User: The target is a CheW-like domain-containing protein from Paenibacillus: MASADHYIELGIADESYGIKLGSIHEIIRMQEITFVPNHSKPYLKGVMNLRGSIVPIVSLRCRFGMNEITPNPATRIIVVNSDGLLVGLIVDNVQQVIALDDVQAPPERLGHLDGRFIAAIGQKNGKLIGILHMEYILEAG

The starting binder is: MRRIIVIRLGDDGIEVFEVTEEELEEFINEFLDALRDDDYDDPWLRIADQGDNLIVILYYRRRR

The two are predicted to dock like this:
Amino acid sequence: MASADHYIELGIADESYGIKLGSIHEIIRMQEITFVPNHSKPYLKGVMNLRGSIVPIVSLRCRFGMNEITPNPATRIIVVNSDGLLVGLIVDNVQQVIALDDVQAPPERLGHLDGRFIAAIGQKNGKLIGILHMEYILEAG
Amino acid sequence: MRRIIVIRLGDDGIEVFEVTEEELEEFINEFLDALRDDDYDDPWLRIADQGDNLIVILYYRRRR
Repeated sequence: MASADHYIELGIADESYGIKLGSIHEIIRMQEITFVPNHSKPYLKGVMNLRGSIVPIVSLRCRFGMNEITPNPATRIIVVNSDGLLVGLIVDNVQQVIALDDVQAPPERLGHLDGRFIAAIGQKNGKLIGILHMEYILEAG
Repeated sequence: MRRIIVIRLGDDGIEVFEVTEEELEEFINEFLDALRDDDYDDPWLRIADQGDNLIVILYYRRRR
């Protein structure tokens, strides 16, 4: 069997993206968030308490320049570990785990999305999946 | 090749499996089904990637 990396497939609006499984700390349902307004980084919505740890929360819709939606029963939080820092990502849904063994460098632009947020492009069953670049998504500036 | 350990915290208690990559996909997708199923009380998944060992902890129990 060919060795492959695994990714959690997630949805934002009508598009699917992937996060490398090794970058994930935790996947949970939407929970109460203590909102902390941030004028310079509006995608940073606030914090949540994750079993005693205070974890900052990022809206991926906002980070991608999309209109926000009201959280619903499918809304999920994916907690990622980026260089030892835990950050929770609000996503529209979490779809499945997939194995991708042939990922390619991203184009400079991917449709309407700024290509810097995409670390790689993978494909499964003819479906293109943009692998998220957590460092650029979480970058302050 | 790294070892993959799944720890499932379910209705039948604690179960530990050493799994293949294909089996890991099945375990995580089963958890994701529970995450979508309102009959389960606050499911969660946690991953500890230790290089040589990948530990995946799955919690899903039905509401009481």

Reply: All structures and outcomes here are model predictions, untested by experiment.

User: Classify the E21D, D37N, W44Y variant as affinity-enhancing, affinity-reducing or neutral.

Reply: Predicted neutral, so the starting design remains the current lead. Binder positions 21 and 37 keep their contacts with target H6 and R29. Y44 rests against target E26 and R51, where tryptophan only grazed E26 to I28, but brings no evident gain.

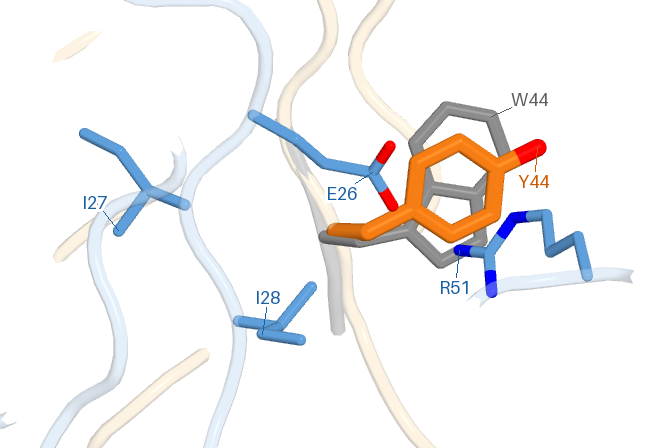
W44Y near target E26, I27, I28 and R51, with the old side chain gray, the new one orange and target residues blue. Throughout, dashed lines are the polar contacts of just the one model drawn; the text counts only contacts that most of the models share.

User: Do D38P, D42N and I47V improve or worsen binding?

Reply: They improve predicted binding, and this variant becomes the current lead. Like isoleucine, V47 in the binder's third strand touches target L21 and I24 and pairs its backbone with H25. Neighboring R46 shifts from target H25 toward E26 and R51. Loop positions 38 and 42 still only brush target R29, so no single mutation clearly explains the gain.

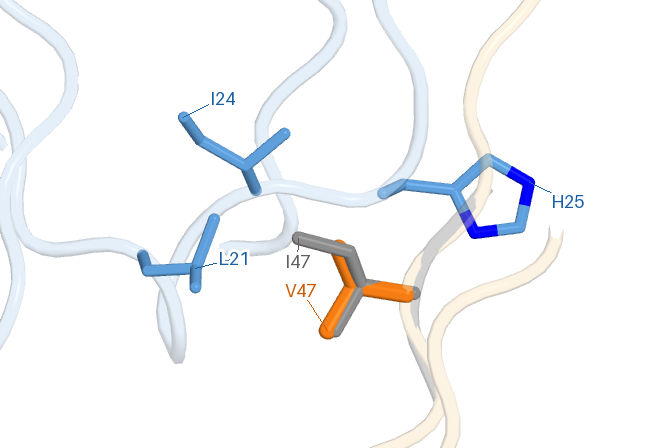
I47V beside target L21, I24 and H25.

User: If we make A34I, N42D and V47I, do we lose affinity?

Reply: Yes, predicted affinity falls. Binder position 34 keeps its backbone hydrogen bond to target R29, while the other mutations restore starting residues and R46 returns toward target H25. That suggests N42 or V47 is useful, though A34I could also be responsible.

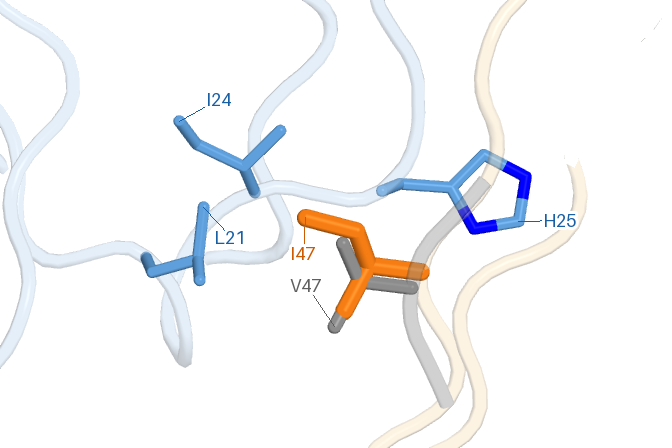
V47I beside target L21, I24 and H25.

User: Choose one label for E21D, L35D and R63K together: beneficial, detrimental or neutral.

Reply: Beneficial in the predictions, making this the current lead. On the binder's helix, D35 keeps leucine's backbone hydrogen bonds to target R29 and R76 and adds salt bridges to both. K63 no longer holds a positive charge near R29, which plausibly eases repulsion. D21 gains a backbone hydrogen bond to target H6, which binder L24 now touches, although A34 loses its bond to R29. Any of the mutations could contribute.

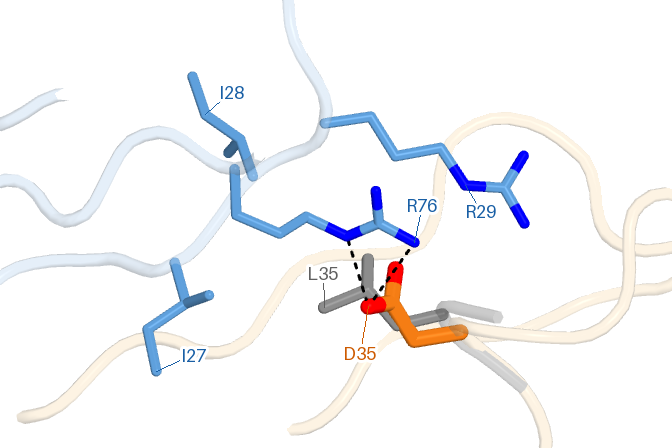
L35D with target I27, I28, R29 and R76.

User: Would N29V, Y40E and V47Y tighten or loosen the grip?

Reply: Loosen it greatly, by prediction. The binder cannot be placed reliably, so its new contacts are unknown. Valine cannot make binder N29's side-chain hydrogen bond to the target V97 backbone, and tyrosine may be too bulky for V47's spot against target L21 and I24.

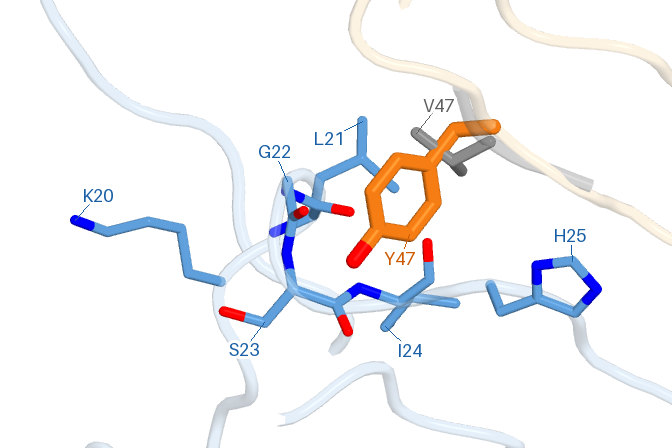
V47Y overlaid on the earlier design's pose, near target L21, I24 and H25.

User: How would you classify D35W, R46N and V47Y?

Reply: Strongly affinity-reducing in the model, again without a dependable binding position. The mutations remove the charges that pair binder D35 with target R29 and R76, and binder R46 with target E26. V47Y recurs, making it a suspect, though it is never tried alone.

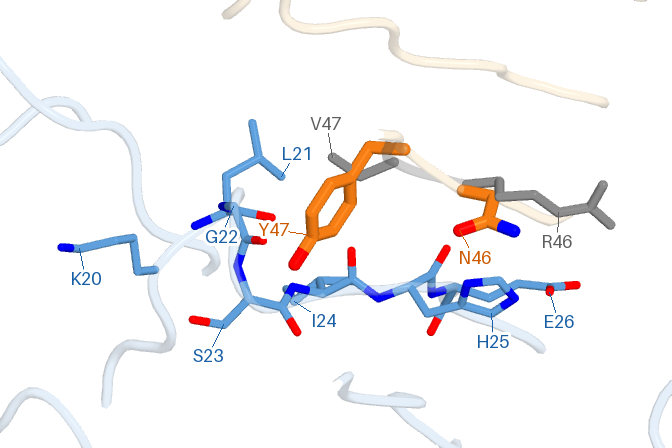
R46N and V47Y overlaid on the earlier design's pose, along target K20 to E26.

User: Is binding better or worse with L24M, N42V and L45I?

Reply: Predicted binding is far worse, and the binder's placement is uncertain. In the current lead, L24 touches target H6, while L45 lies against target I27 and pairs with its backbone. Isoleucine branches closer to the backbone and might disturb that fit, but the other mutations cannot be excluded.

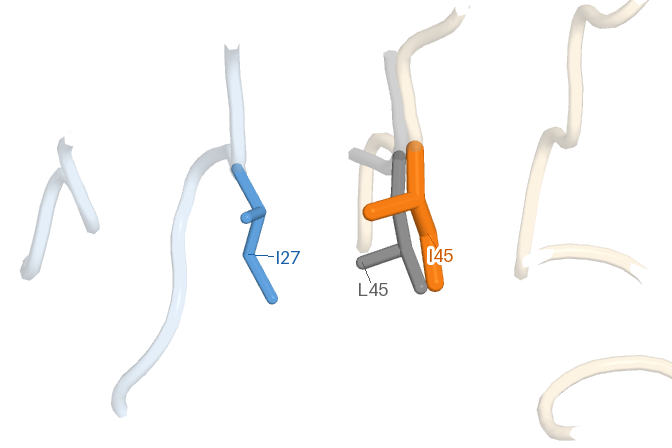
L45I beside target I27.

User: Does D35M cost us affinity?

Reply: No, predicted affinity holds about level, and the current lead keeps D35. Methionine gives up the salt bridges but retains the backbone hydrogen bonds to target R29 and R76, and lies against I27, I28 and R76. Nonpolar contact apparently can replace charge pairing here.

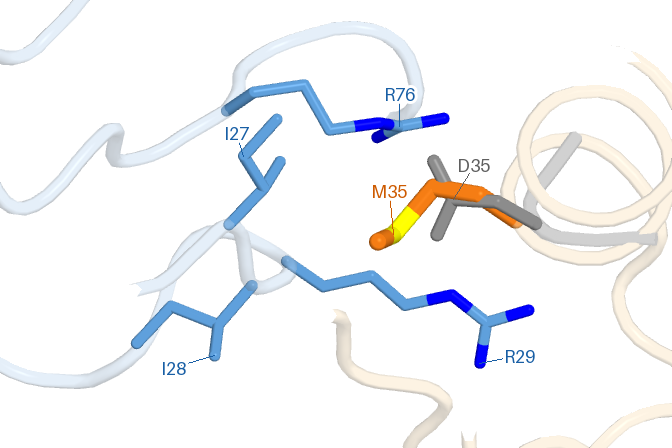
D35M with target I27, I28, R29 and R76.

User: Is P43N beneficial, detrimental or neutral?

Reply: Detrimental, as modelled. The binder's proline rests against target R29, whereas asparagine only skims R29 and I27. Binder D37 also loses its backbone hydrogen bond to R29, suggesting that the rigid proline shapes the loop around this arginine.

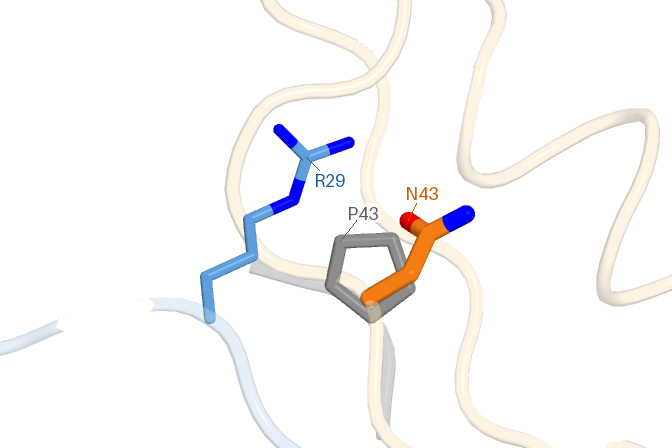
P43N beside target R29.

User: Would R46L tighten or loosen the grip?

Reply: It is expected to loosen it. Leucine still touches target E26 but loses the salt bridge, and binder L24 loses contact with target H6. The salt bridge seems worth more than any relief from removing a positive charge near target R51.

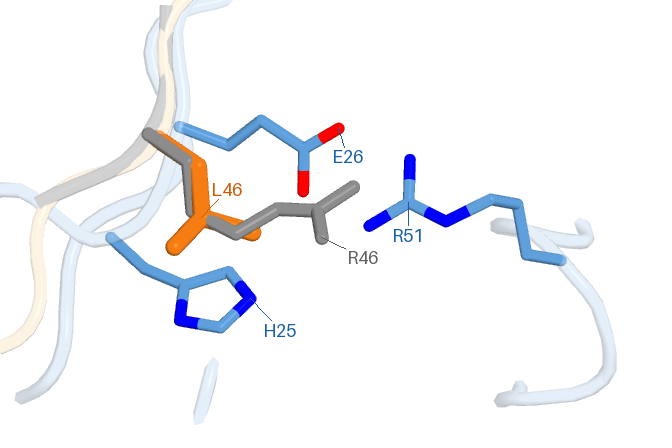
R46L with target H25, E26 and R51.

User: Classify N53V as affinity-enhancing, affinity-reducing or neutral.

Reply: Predicted affinity-enhancing, so it joins the current lead. Neither residue at this position in the binder's fourth strand makes lasting contact with the target. Valine generally favors strands and might steady the fold, but the contacts do not explain the gain.

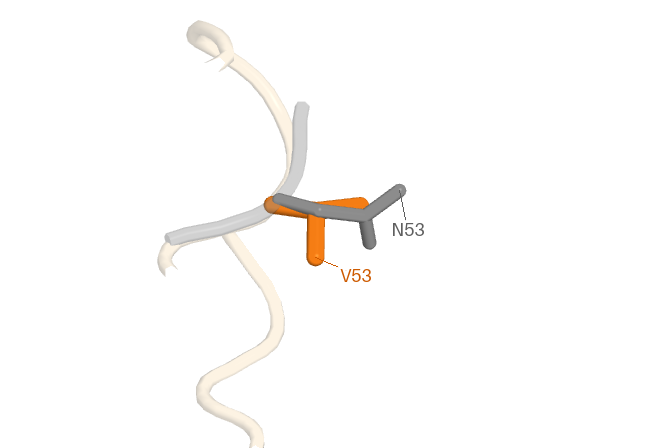
N53V, with no target residue close enough to draw.

User: Do E25V, I28F, P38Q and R46M improve or worsen binding?

Reply: They worsen predicted binding greatly. Binder V25 loses glutamate's hydrogen bond to target H6, and M46 loses the salt bridge to target E26. F28 reaches target I8 as well as L21 and V97, and Q38 skims target R29, P73 and R76. Despite some new contacts, binder D21 and L24 no longer rest against H6, and R36 loses a hydrogen bond to the target V94 backbone. The larger ring may displace the helix, though no mutation is isolated.

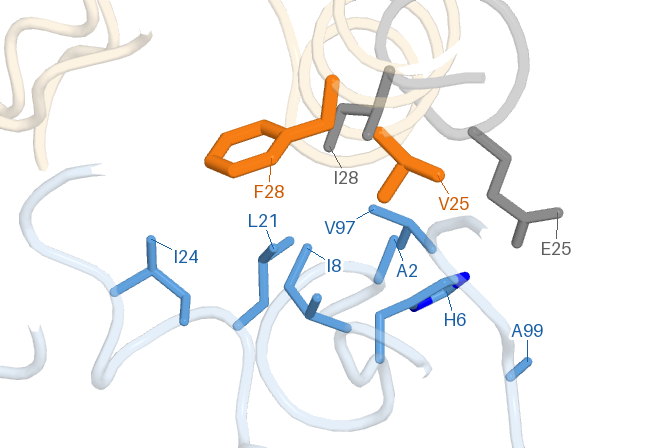
I28F and E25V near target H6, I8, L21 and V97.

User: If we make L24I, do we lose affinity?

Reply: Yes, modelled affinity drops. Both residues touch target H6, so the contacts give no clear reason. Isoleucine's lower helix preference may matter at this position in the binder's helix.

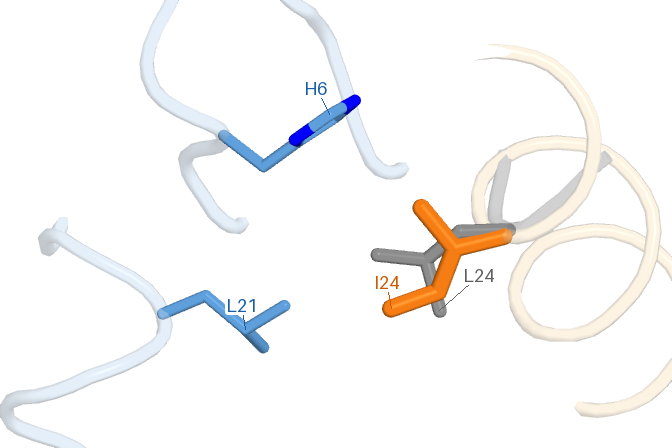
L24I near target H6 and L21.

User: Choose a label for I14E, N29Q, D37N and R61V.

Reply: Predicted beneficial, and all four enter the current lead. Binder Q29 gives up asparagine's hydrogen bond to the target V97 backbone and only brushes Q96 and V97, so that bond appears dispensable. N37 keeps its backbone bond to target R29, and positions 14 and 61 have no stable target contact. The contacts leave this gain unexplained.

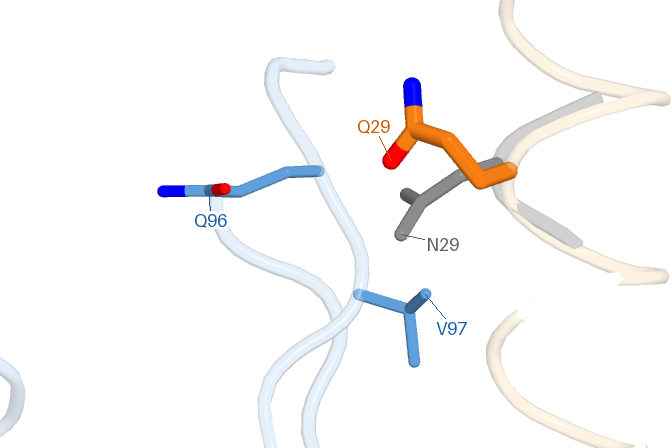
N29Q beside target Q96 and V97.

User: Would F31W, W44Y, I57T and Y60M tighten or loosen the grip?

Reply: Tighten it, the model predicts, and this becomes the current lead. On the binder's helix, W31 reaches target I27, where phenylalanine made no lasting contact. Y44 only grazes target E26 to I28, while T57 and M60 have no steady partner on the target. Extra nonpolar contact from W31 is a plausible cause, though it is not tested alone.

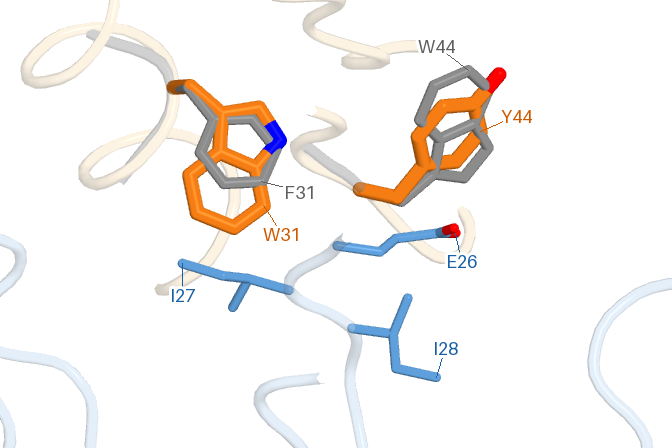
W44Y and F31W near target E26, I27 and I28.

User: How would you classify I28V, D35E and R46K?

Reply: Strongly affinity-reducing, by prediction. Each swap is conservative, yet each loses something. The shorter binder V28 touches target V97 but no longer L21. E35 keeps the salt bridge to target R76 but not R29, and K46 forms none with target E26 while staying near the positive R51. Binder D21 also loses its hydrogen bond to target H6. Side-chain length and geometry seem to matter alongside charge.

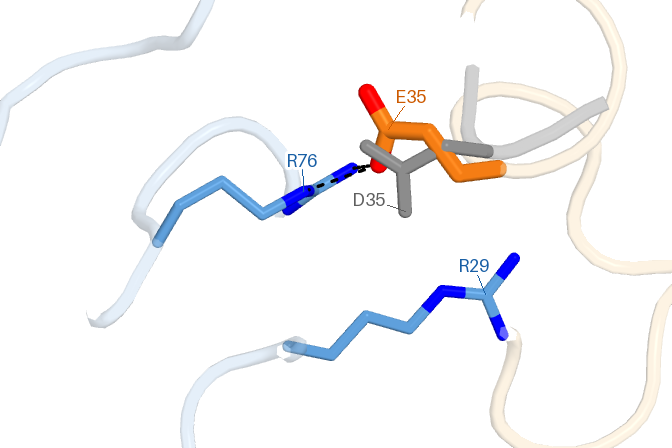
D35E with target R29 and R76.

User: Is binding better or worse with R36Q, Y40V, Y44I and L45F?

Reply: Worse, as computed. Binder Q36 loses arginine's hydrogen bond to the target Q95 backbone, I44 loses its light contact, and D21 loses its bond to target H6. V40 keeps its backbone bond to target R29. F45 keeps its pairing with target I27 and also reaches L21, but that added contact does not rescue the combination.

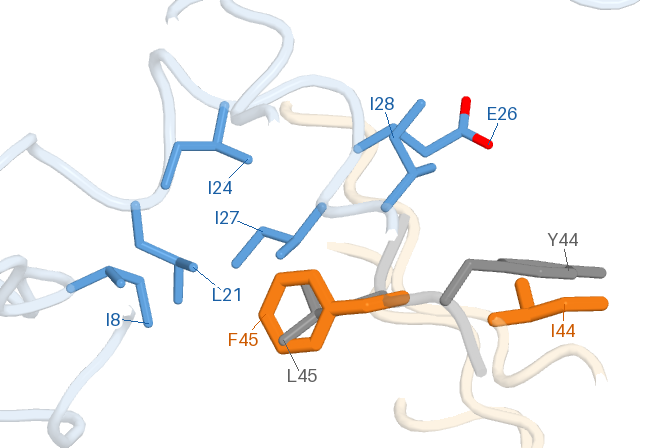
L45F and Y44I near target L21, E26, I27 and I28.

User: Do we lose affinity with Y40D, P43I and L45Y?

Reply: Yes, predicted affinity falls sharply, and no reliable arrangement emerges. P43I removes the binder proline that rests against target R29, while L45Y puts a large ring with a polar hydroxyl at the nonpolar contact with target I27. Either could hurt, and Y40D's share is unknown.

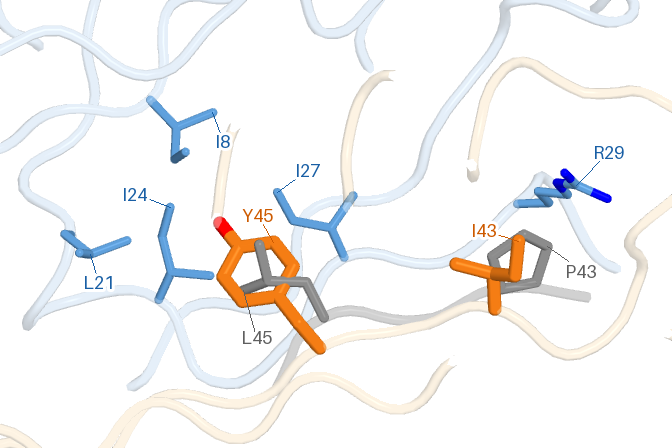
L45Y and P43I near target L21, I24, I27 and R29.

User: Which design comes out best, and what does this target want?

Reply: The current lead, last updated with F31W, W44Y, I57T and Y60M, is predicted to bind far better than the start, with a confidently modelled interface: MRRIIVIRLGDDGEEVFEVTDEELEEFIQEWLDADRNPDYDNPYLRVADQGDVLIVTLYMVRKR

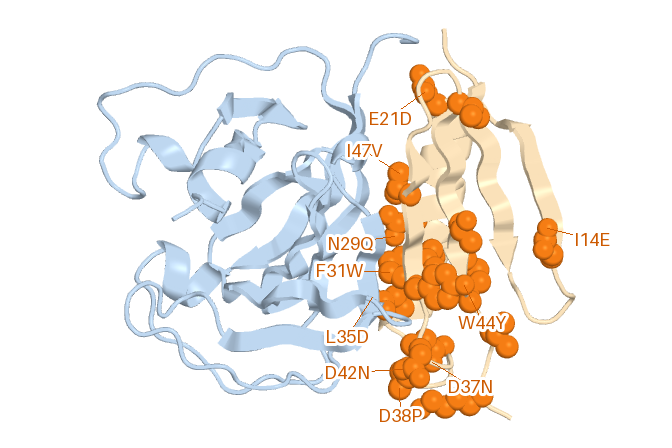
The final complex, with the target pale blue, the binder pale orange and side chains that differ from the start as orange spheres.

The predictions favor a binder strand that pairs with the target backbone at H25 and I27, with modest nonpolar side chains, V47 and L45, against target L21, I24 and I27. Between them, binder R46 supplies a salt bridge to target E26.

On the binder's helix, they favor D21 and E25 hydrogen bonding to target H6, and nonpolar I28, W31 and L32 covering target L21, V97, I27 and V94. Binder R36 bonds to the target Q95 backbone. Position 35 accepts aspartate or methionine, both keeping backbone bonds to target R29 and R76. The following binder loop holds target R29 through P43 and the backbones of N37 and Y40.

P43N, R46L and L24I each weaken predicted binding alone and are best avoided. Aromatic rings at binder positions 28, 45 and 47 also look unfavorable, though that evidence comes only from combined mutations.